# Substitutions in a minibinder against the acetylase RimI

The target was RimI from the Terrabacteria group, an enzyme that acetylates ribosomal protein S18. Its binding site combined a helical region rich in aromatic side chains with neighbouring strands and loops that carried both hydrophobic and acidic residues.

Target sequence: MTSIRPVHQSELEEIAHINVDNWQMTYENILPHAYLESLEYGTFQKNWEQFLAQPSQHILVKALDNNIAGFIAYSESREQSDNLYIDSLHISQKFQRKGVGTQLLSQVLQQAKEAQKTVTIAILKNNENARSLYTKLGAVHYKDFSDKFGDVTTESELLIWK

Starting binder, 77 residues: MESPAEEFRRLLREVLDDPDLEEIIEDVVRRFEESGGRETGKFFLIIKILLKAKKNGMSQEELVEILEIFMAMIDHL

This is the structural model for those sequences.
Amino acid sequence: MTSIRPVHQSELEEIAHINVDNWQMTYENILPHAYLESLEYGTFQKNWEQFLAQPSQHILVKALDNNIAGFIAYSESREQSDNLYIDSLHISQKFQRKGVGTQLLSQVLQQAKEAQKTVTIAILKNNENARSLYTKLGAVHYKDFSDKFGDVTTESELLIWK
Amino acid sequence: MESPAEEFRRLLREVLDDPDLEEIIEDVVRRFEESGGRETGKFFLIIKILLKAKKNGMSQEELVEILEIFMAMIDHL
Repeated sequence: MTSIRPVHQSELEEIAHINVDNWQMTYENILPHAYLESLEYGTFQKNWEQFLAQPSQHILVKALDNNIAGFIAYSESREQSDNLYIDSLHISQKFQRKGVGTQLLSQVLQQAKEAQKTVTIAILKNNENARSLYTKLGAVHYKDFSDKFGDVTTESELLIWK
Repeated sequence: MESPAEEFRRLLREVLDDPDLEEIIEDVVRRFEESGGRETGKFFLIIKILLKAKKNGMSQEELVEILEIFMAMIDHL
């Protein structure tokens, strides 16, 4: 049995595990192993507790037989009240390639459409898989931006659903 | 009472305890203050993870390198 619904407070530990697992995969070849070993589920759980304490911030989960297959976190834009910003989209490694990400995102897109709000998400410019997925769901280019700190430069693209 | 920016600065100084790193500390705090509140959770998450990494023996140089990556990528975390 499957459903997409708001997360329960009791489920924040489970989404923290999904979050940590995804970070460990993402940064495996970028950051030292000692740093990745310092990731603690409790720290991520408290982060999501604080996120939910803000009334403008929301988390939806897709549940499959009492397991969380994935979650999407989004917030009302800090710059515009008629925009929803996708903060995070994470899929459990056990539930990859089952359309969970598309289903979660589509639910947010439907809610935004009913409320006459746009939706935005930032991607790394070299992330062709993410760009292809979002474009297939109707996103278009909005703007490029870069961020720099010290010697590190990140090239990004903001996509929008109008 | 301690503001969120004062708390963040204090924790960041606990992570980066080399006096030669003051300019980096001030740059990160400025980014925190400019974020307008929505990114506050991400800033504190990053710092708490770095504190743990420091306690596990990570060097000041390594902590700065990781901090720079996360600051440049904060929209993707």

At the outset, binder helix 3 lay against target W23, Y35, T43 and F44, helix 4 reached from target L31 to the strand residues A122–L124, and helix 2 met target D147 and F149. Each round altered the best design so far, called the baseline. All structures and binding changes came from a computational assessment of each variant's predicted interface, and none was measured.

## Round 1: L45V/M71G

The pair L45V/M71G scored below the starting design. On helix 3, binder L45 had touched target W23, T43, F44 and N47, and the shorter valine no longer reached W23. On helix 4, glycine gave up most of the methionine's contact with target F149. Either loss of hydrophobic surface could have contributed, as could glycine's tendency to destabilize helices.

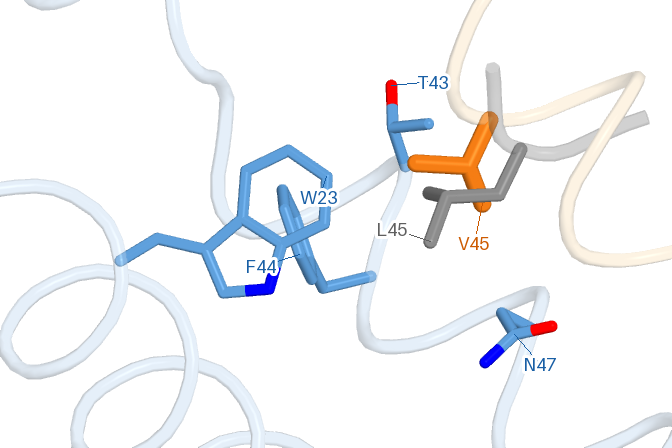
L45V beside target W23, T43, F44 and N47, with the old side chain gray, the new one orange and target residues blue. These views use one predicted model apiece and draw its polar contacts as dashes; some don't hold up in repeat predictions, and the text doesn't count them.

## Round 2: H76I/L77I

With H76I/L77I at the binder's C-terminus, computed binding stayed about level, and the starting design remained the baseline. I76 still rested against target A122, I123 and L124 but could not make the histidine's hydrogen bond to S156. I77 kept target W23 and lost Y27. Those two lost contacts appeared dispensable in this pairing.

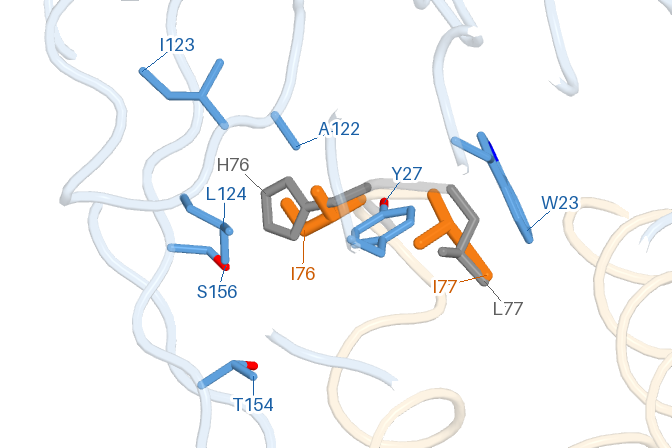
H76I/L77I with target W23, Y27, A122–L124, T154 and S156.

## Round 3: G41Y

G41Y, on helix 3, was predicted to boost binding. Glycine had only grazed target N47, whereas tyrosine lay against N47, W48 and F51. The ring probably helped by filling vacant space beside two target aromatics. Elsewhere, binder R31 gained a hydrogen bond to the backbone of target K148. This variant became the baseline.

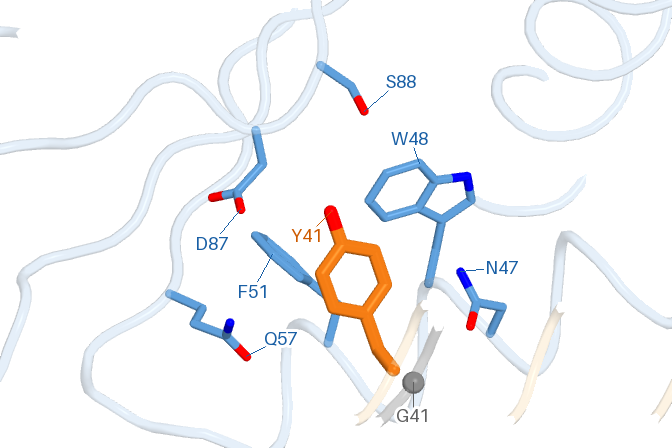
G41Y with target N47, W48, F51 and D87.

## Round 4: D27W/H76Q

The modelled interaction became far weaker with D27W/H76Q, and both were discarded. In the baseline, binder D27 on helix 2 touched target F149, while H76 lay along target A122–L124 and hydrogen-bonded to S156. The variant could not be placed reliably on the target, so there were no trustworthy new contacts to show which substitution was responsible.

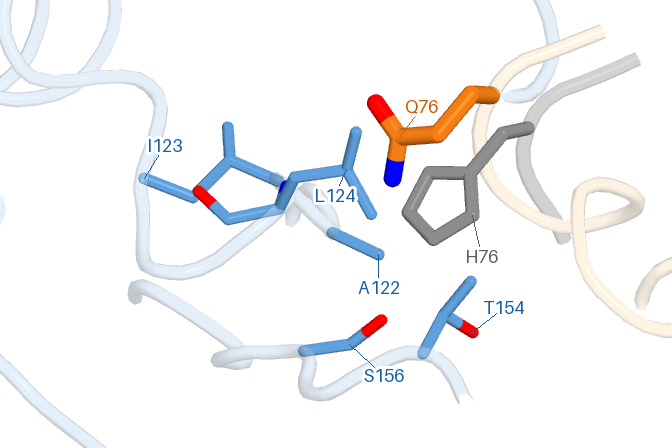
H76Q with target A122–L124, T154 and S156.

## Round 5: I24T/L45F/A53H

Computed binding went down with I24T/L45F/A53H, leaving the baseline unchanged. On helix 2, the smaller, polar threonine kept little of the isoleucine's contact with target F149. On helix 3, F45 met the same target residues as leucine, and H53 touched target Y35 as alanine had. Thinner coverage of F149 or crowding near Y35 might have been costly, but the effects were not separated.

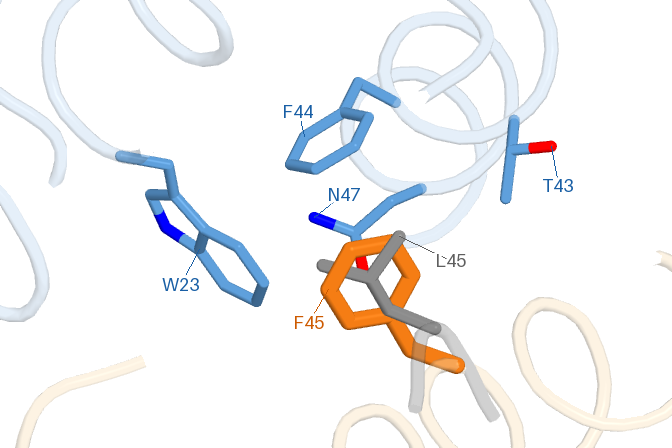
L45F with target W23, T43, F44 and N47.

## Round 6: A53H

On its own, A53H scored far below the baseline and was not kept. Histidine stayed against target Y35 and added a hydrogen bond to S38, but binder M58, I66 and I69 lost their respective contacts with target Y35, L31 and I30. In this background, the larger side chain may have disturbed the surrounding hydrophobic fit by more than a hydrogen bond could repay.

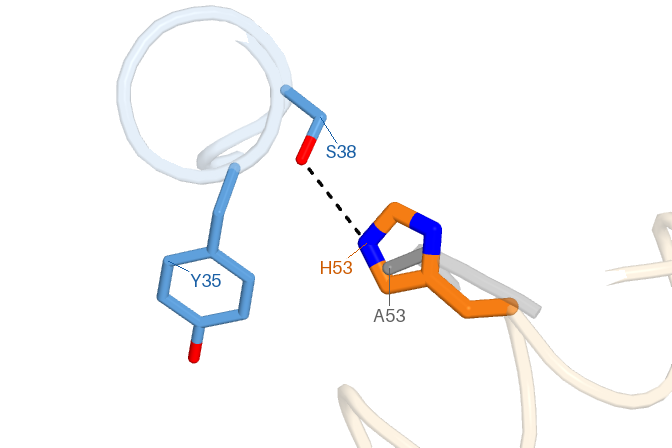
A53H with target Y35 and S38.

## Round 7: D75H

D75H, on helix 4, made little difference to predicted binding, so aspartate stayed. Both side chains touched target F145, and histidine removed a negative charge from beside target D147. However, the salt bridge between binder R31 and D147 also disappeared, which may have offset any relief from repulsion.

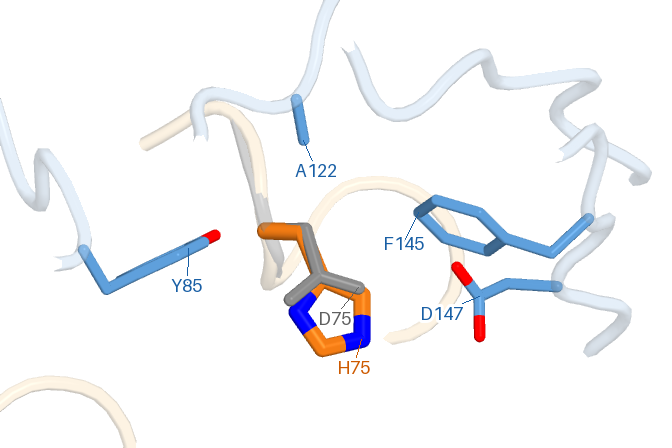
D75H with target Y85, A122, F145 and D147.

## Round 8: L45F/K48R/M58F

The L45F/K48R/M58F variant was expected to be a stronger binder, and it became the baseline. F45 retained the leucine's target partners, now presenting an aromatic ring to W23 and F44. Binder K48 had only brushed target T43 and Q50, whereas arginine lay against K46 and hydrogen-bonded to Q50. In the loop after helix 3, F58 covered target A34 as well as the methionine's partner, Y35.

Target D87 also gained a hydrogen bond from binder Y41 and a salt bridge with binder K42. Both had appeared in the lower-scoring variants of rounds 5 and 6, so they did not guarantee improvement. Broader aromatic packing was a plausible contributor, although no single substitution could be credited.

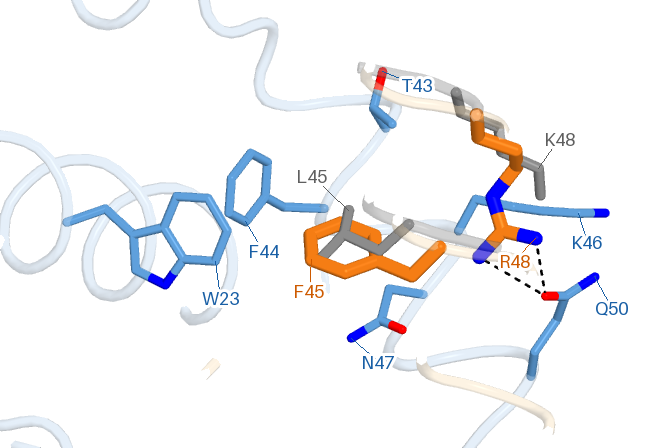
L45F/K48R with target W23, T43, F44, K46, N47 and Q50.

## Round 9: F45T/M73Y/D75N

F45T/M73Y/D75N was predicted to diminish binding and was set aside. T45 hydrogen-bonded to target N47 but gave up W23, T43 and F44. On helix 4, Y73 kept the methionine's contacts with target Y27, I30, L124 and T154. N75 hydrogen-bonded to target D147, which lost its salt bridge to binder R31. As in round 1, a short side chain at position 45 was a likely liability, though it was never tested alone.

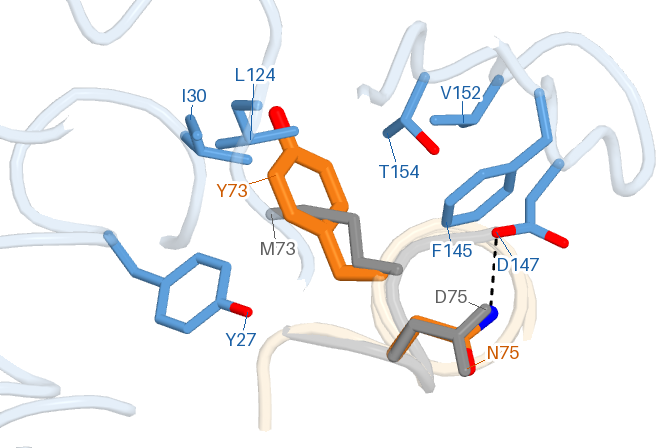
M73Y/D75N with target Y27, I30, L124, F145, D147 and T154.

## Round 10: R38W/I69D

Computed binding fell steeply with R38W/I69D, and the baseline stood. At binder loop position 38, tryptophan exchanged the arginine's contact with target Y85 for one with R78. On helix 4, aspartate sat against target L31 just as isoleucine had. Stripping water from a carboxylate to place it against leucine is generally costly, which made I69D the likelier cause without clearing R38W.

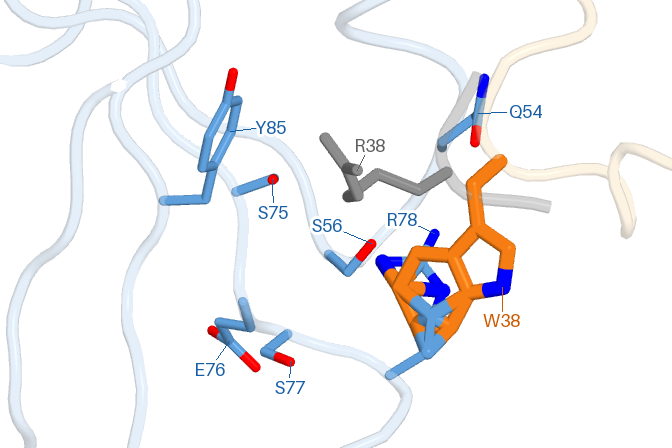
R38W with target S75–R78 and Y85.

## Round 11: D75H

Tried again on the newer baseline, D75H left the modelled interaction about as strong as before and was not adopted. Histidine kept the contact with target F145 and this time hydrogen-bonded to D147. Binder R31 again lost its salt bridge to that aspartate, suggesting that one polar interaction had simply replaced another.

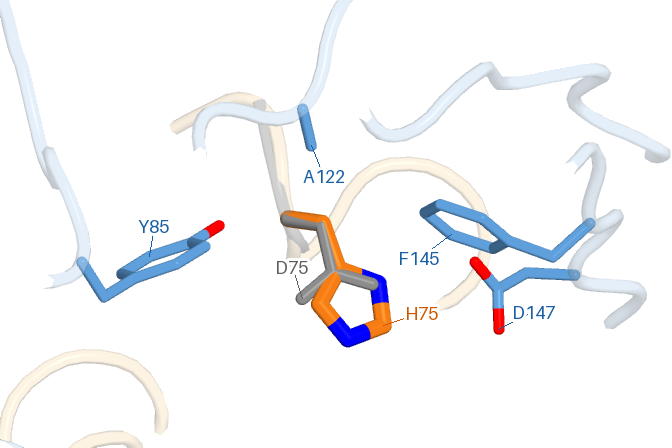
D75H beside target F145 and D147, with Y85 and A122 also drawn.

## Round 12: A53H/N56K

A53H/N56K scored roughly level with the baseline, which was retained. Where alanine had touched only target Y35, histidine also reached S38 and L39 and hydrogen-bonded to the Y35 backbone. Further along helix 3, lysine replaced the asparagine's marginal contacts with a salt bridge to target E40 and a hydrogen bond to the S38 backbone. Binder R31 lost its salt bridge, and F58 lost target A34. The large penalty of round 6 did not recur, perhaps because K56 compensated or because the newer baseline accommodated histidine differently.

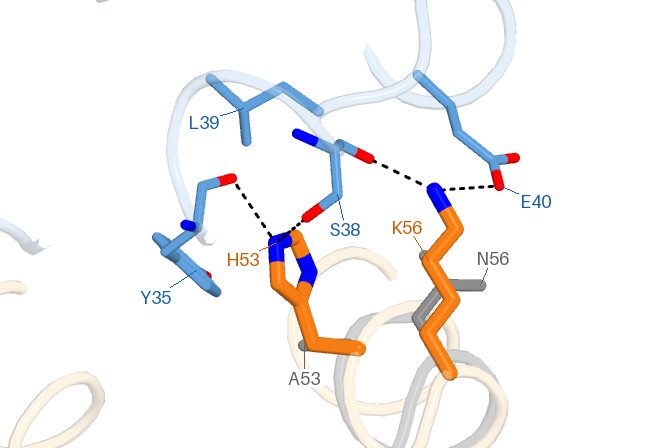
A53H/N56K with target Y35, S38, L39 and E40.

## Round 13: Y41F/A72L

Predicted binding hardly moved with Y41F/A72L, and neither was carried forward. Lacking the hydroxyl, F41 lost the hydrogen bond to target D87, but it kept N47 and F51 and added W48. On helix 4, L72 preserved the alanine's contact with target V152 and its backbone hydrogen bond to T154, while extending to K148, F149 and T153. Either the changes balanced or neither mattered much.

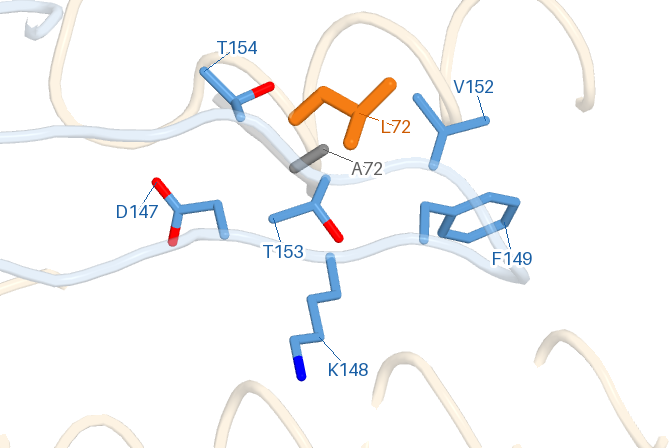
A72L with target D147–F149 and V152–T154.

## Round 14: I49L/E68Q

The modelled interaction got stronger with I49L/E68Q, and both entered the baseline. On helix 3, leucine kept the isoleucine's contacts with target W23 and T43 and also reached F44, possibly because its different branching suited that hydrophobic patch. On helix 4, glutamine touched target F149 as glutamate had, but without a negative charge beside the nonpolar ring. Either substitution, or both, could have supplied the gain.

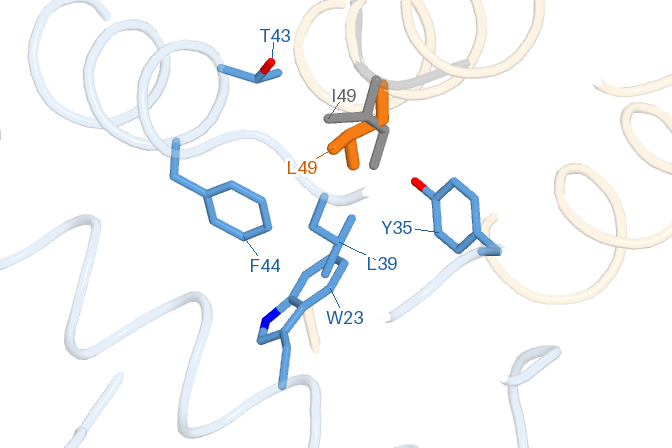
I49L with target W23, Y35, L39, T43 and F44.

## Round 15: D27K/N56D

D27K/N56D was expected to bind about as well as the baseline and did not replace it. Binder position 27 still touched target F149 despite the charge reversal. N56 had only skimmed target S38 and E40, and aspartate kept just a faint contact with S38. Neither position appeared to depend much on charge in this pairing.

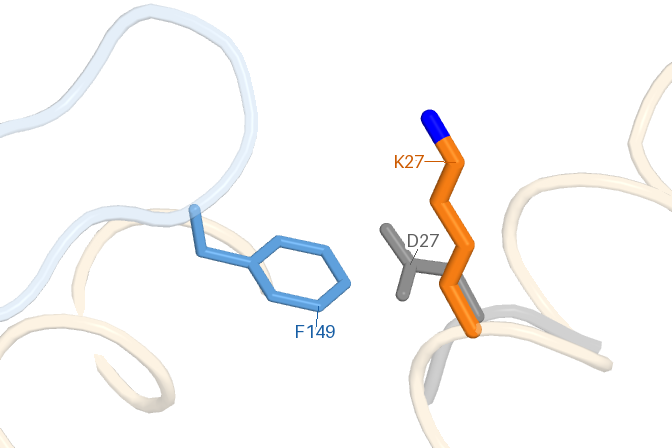
D27K with target F149.

## Round 16: Y41V/F45R

Computed binding held steady with Y41V/F45R, so the baseline was kept. Valine still touched target F51 but lost the tyrosine's hydrogen bond to D87. R45 left target W23, T43 and F44, instead lying along N47 and W48, with a backbone hydrogen bond to N47 and a salt bridge to D87. These new interactions may have made up for the lost aromatic packing.

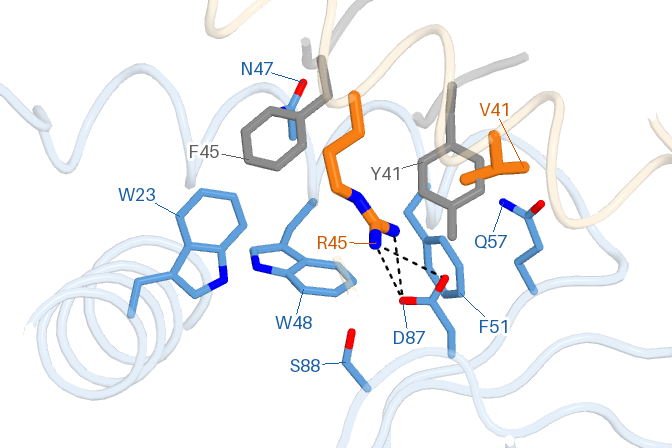
Y41V/F45R with target W23, N47, W48, F51 and D87.

## The final design: G41Y/L45F/K48R/I49L/M58F/E68Q

The best design emerged from round 14 and included the substitutions of rounds 3 and 8. It scored far above the starting binder, and its interface was predicted with confidence.

Final sequence: MESPAEEFRRLLREVLDDPDLEEIIEDVVRRFEESGGRETYKFFFIIRLLLKAKKNGFSQEELVEILQIFMAMIDHL

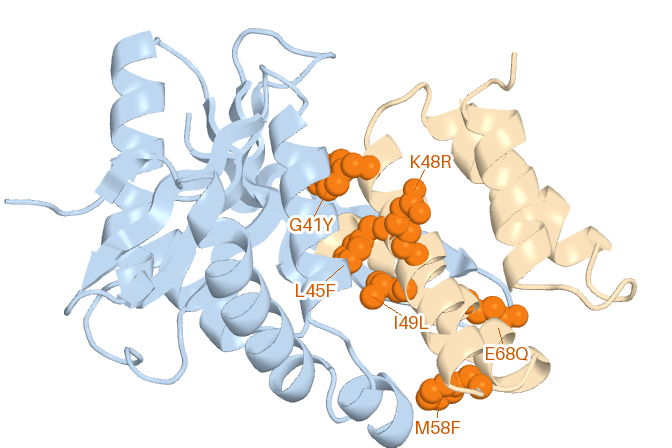
The final complex, with the target pale blue, the binder pale orange and side chains that differ from the start as orange spheres.

## What the predictions favored

On binder helix 3, the predictions favored filling the space beside the target's aromatic residues. Tyrosine in place of glycine at position 41, facing target F51, was the only gain traced to a single substitution, although phenylalanine and valine were tolerated in combinations. Designs fared best with a large side chain at 45, either phenylalanine against target W23 and F44 or, alongside V41, arginine reaching target D87. Binder R48, L49, F58 and Q68 were favored as members of groups.

The remaining interface rested on hydrophobic binder residues I66, I69, F70 and M73 along target Y27–Y35, and on I24, V28 and M71 around target F149. Binder R31, K42 and K52 supplied positive partners for target D147, D87 and E40, respectively.

The predictions argued against histidine at 53 as a lone change. More tentatively, because they came in combinations, they disfavored short side chains at 45, a negative charge at 69, reduced coverage of target F149 and the pair D27W/H76Q. Added hydrogen bonds often brought no computed gain, and they seemed most useful where the surrounding hydrophobic fit was preserved.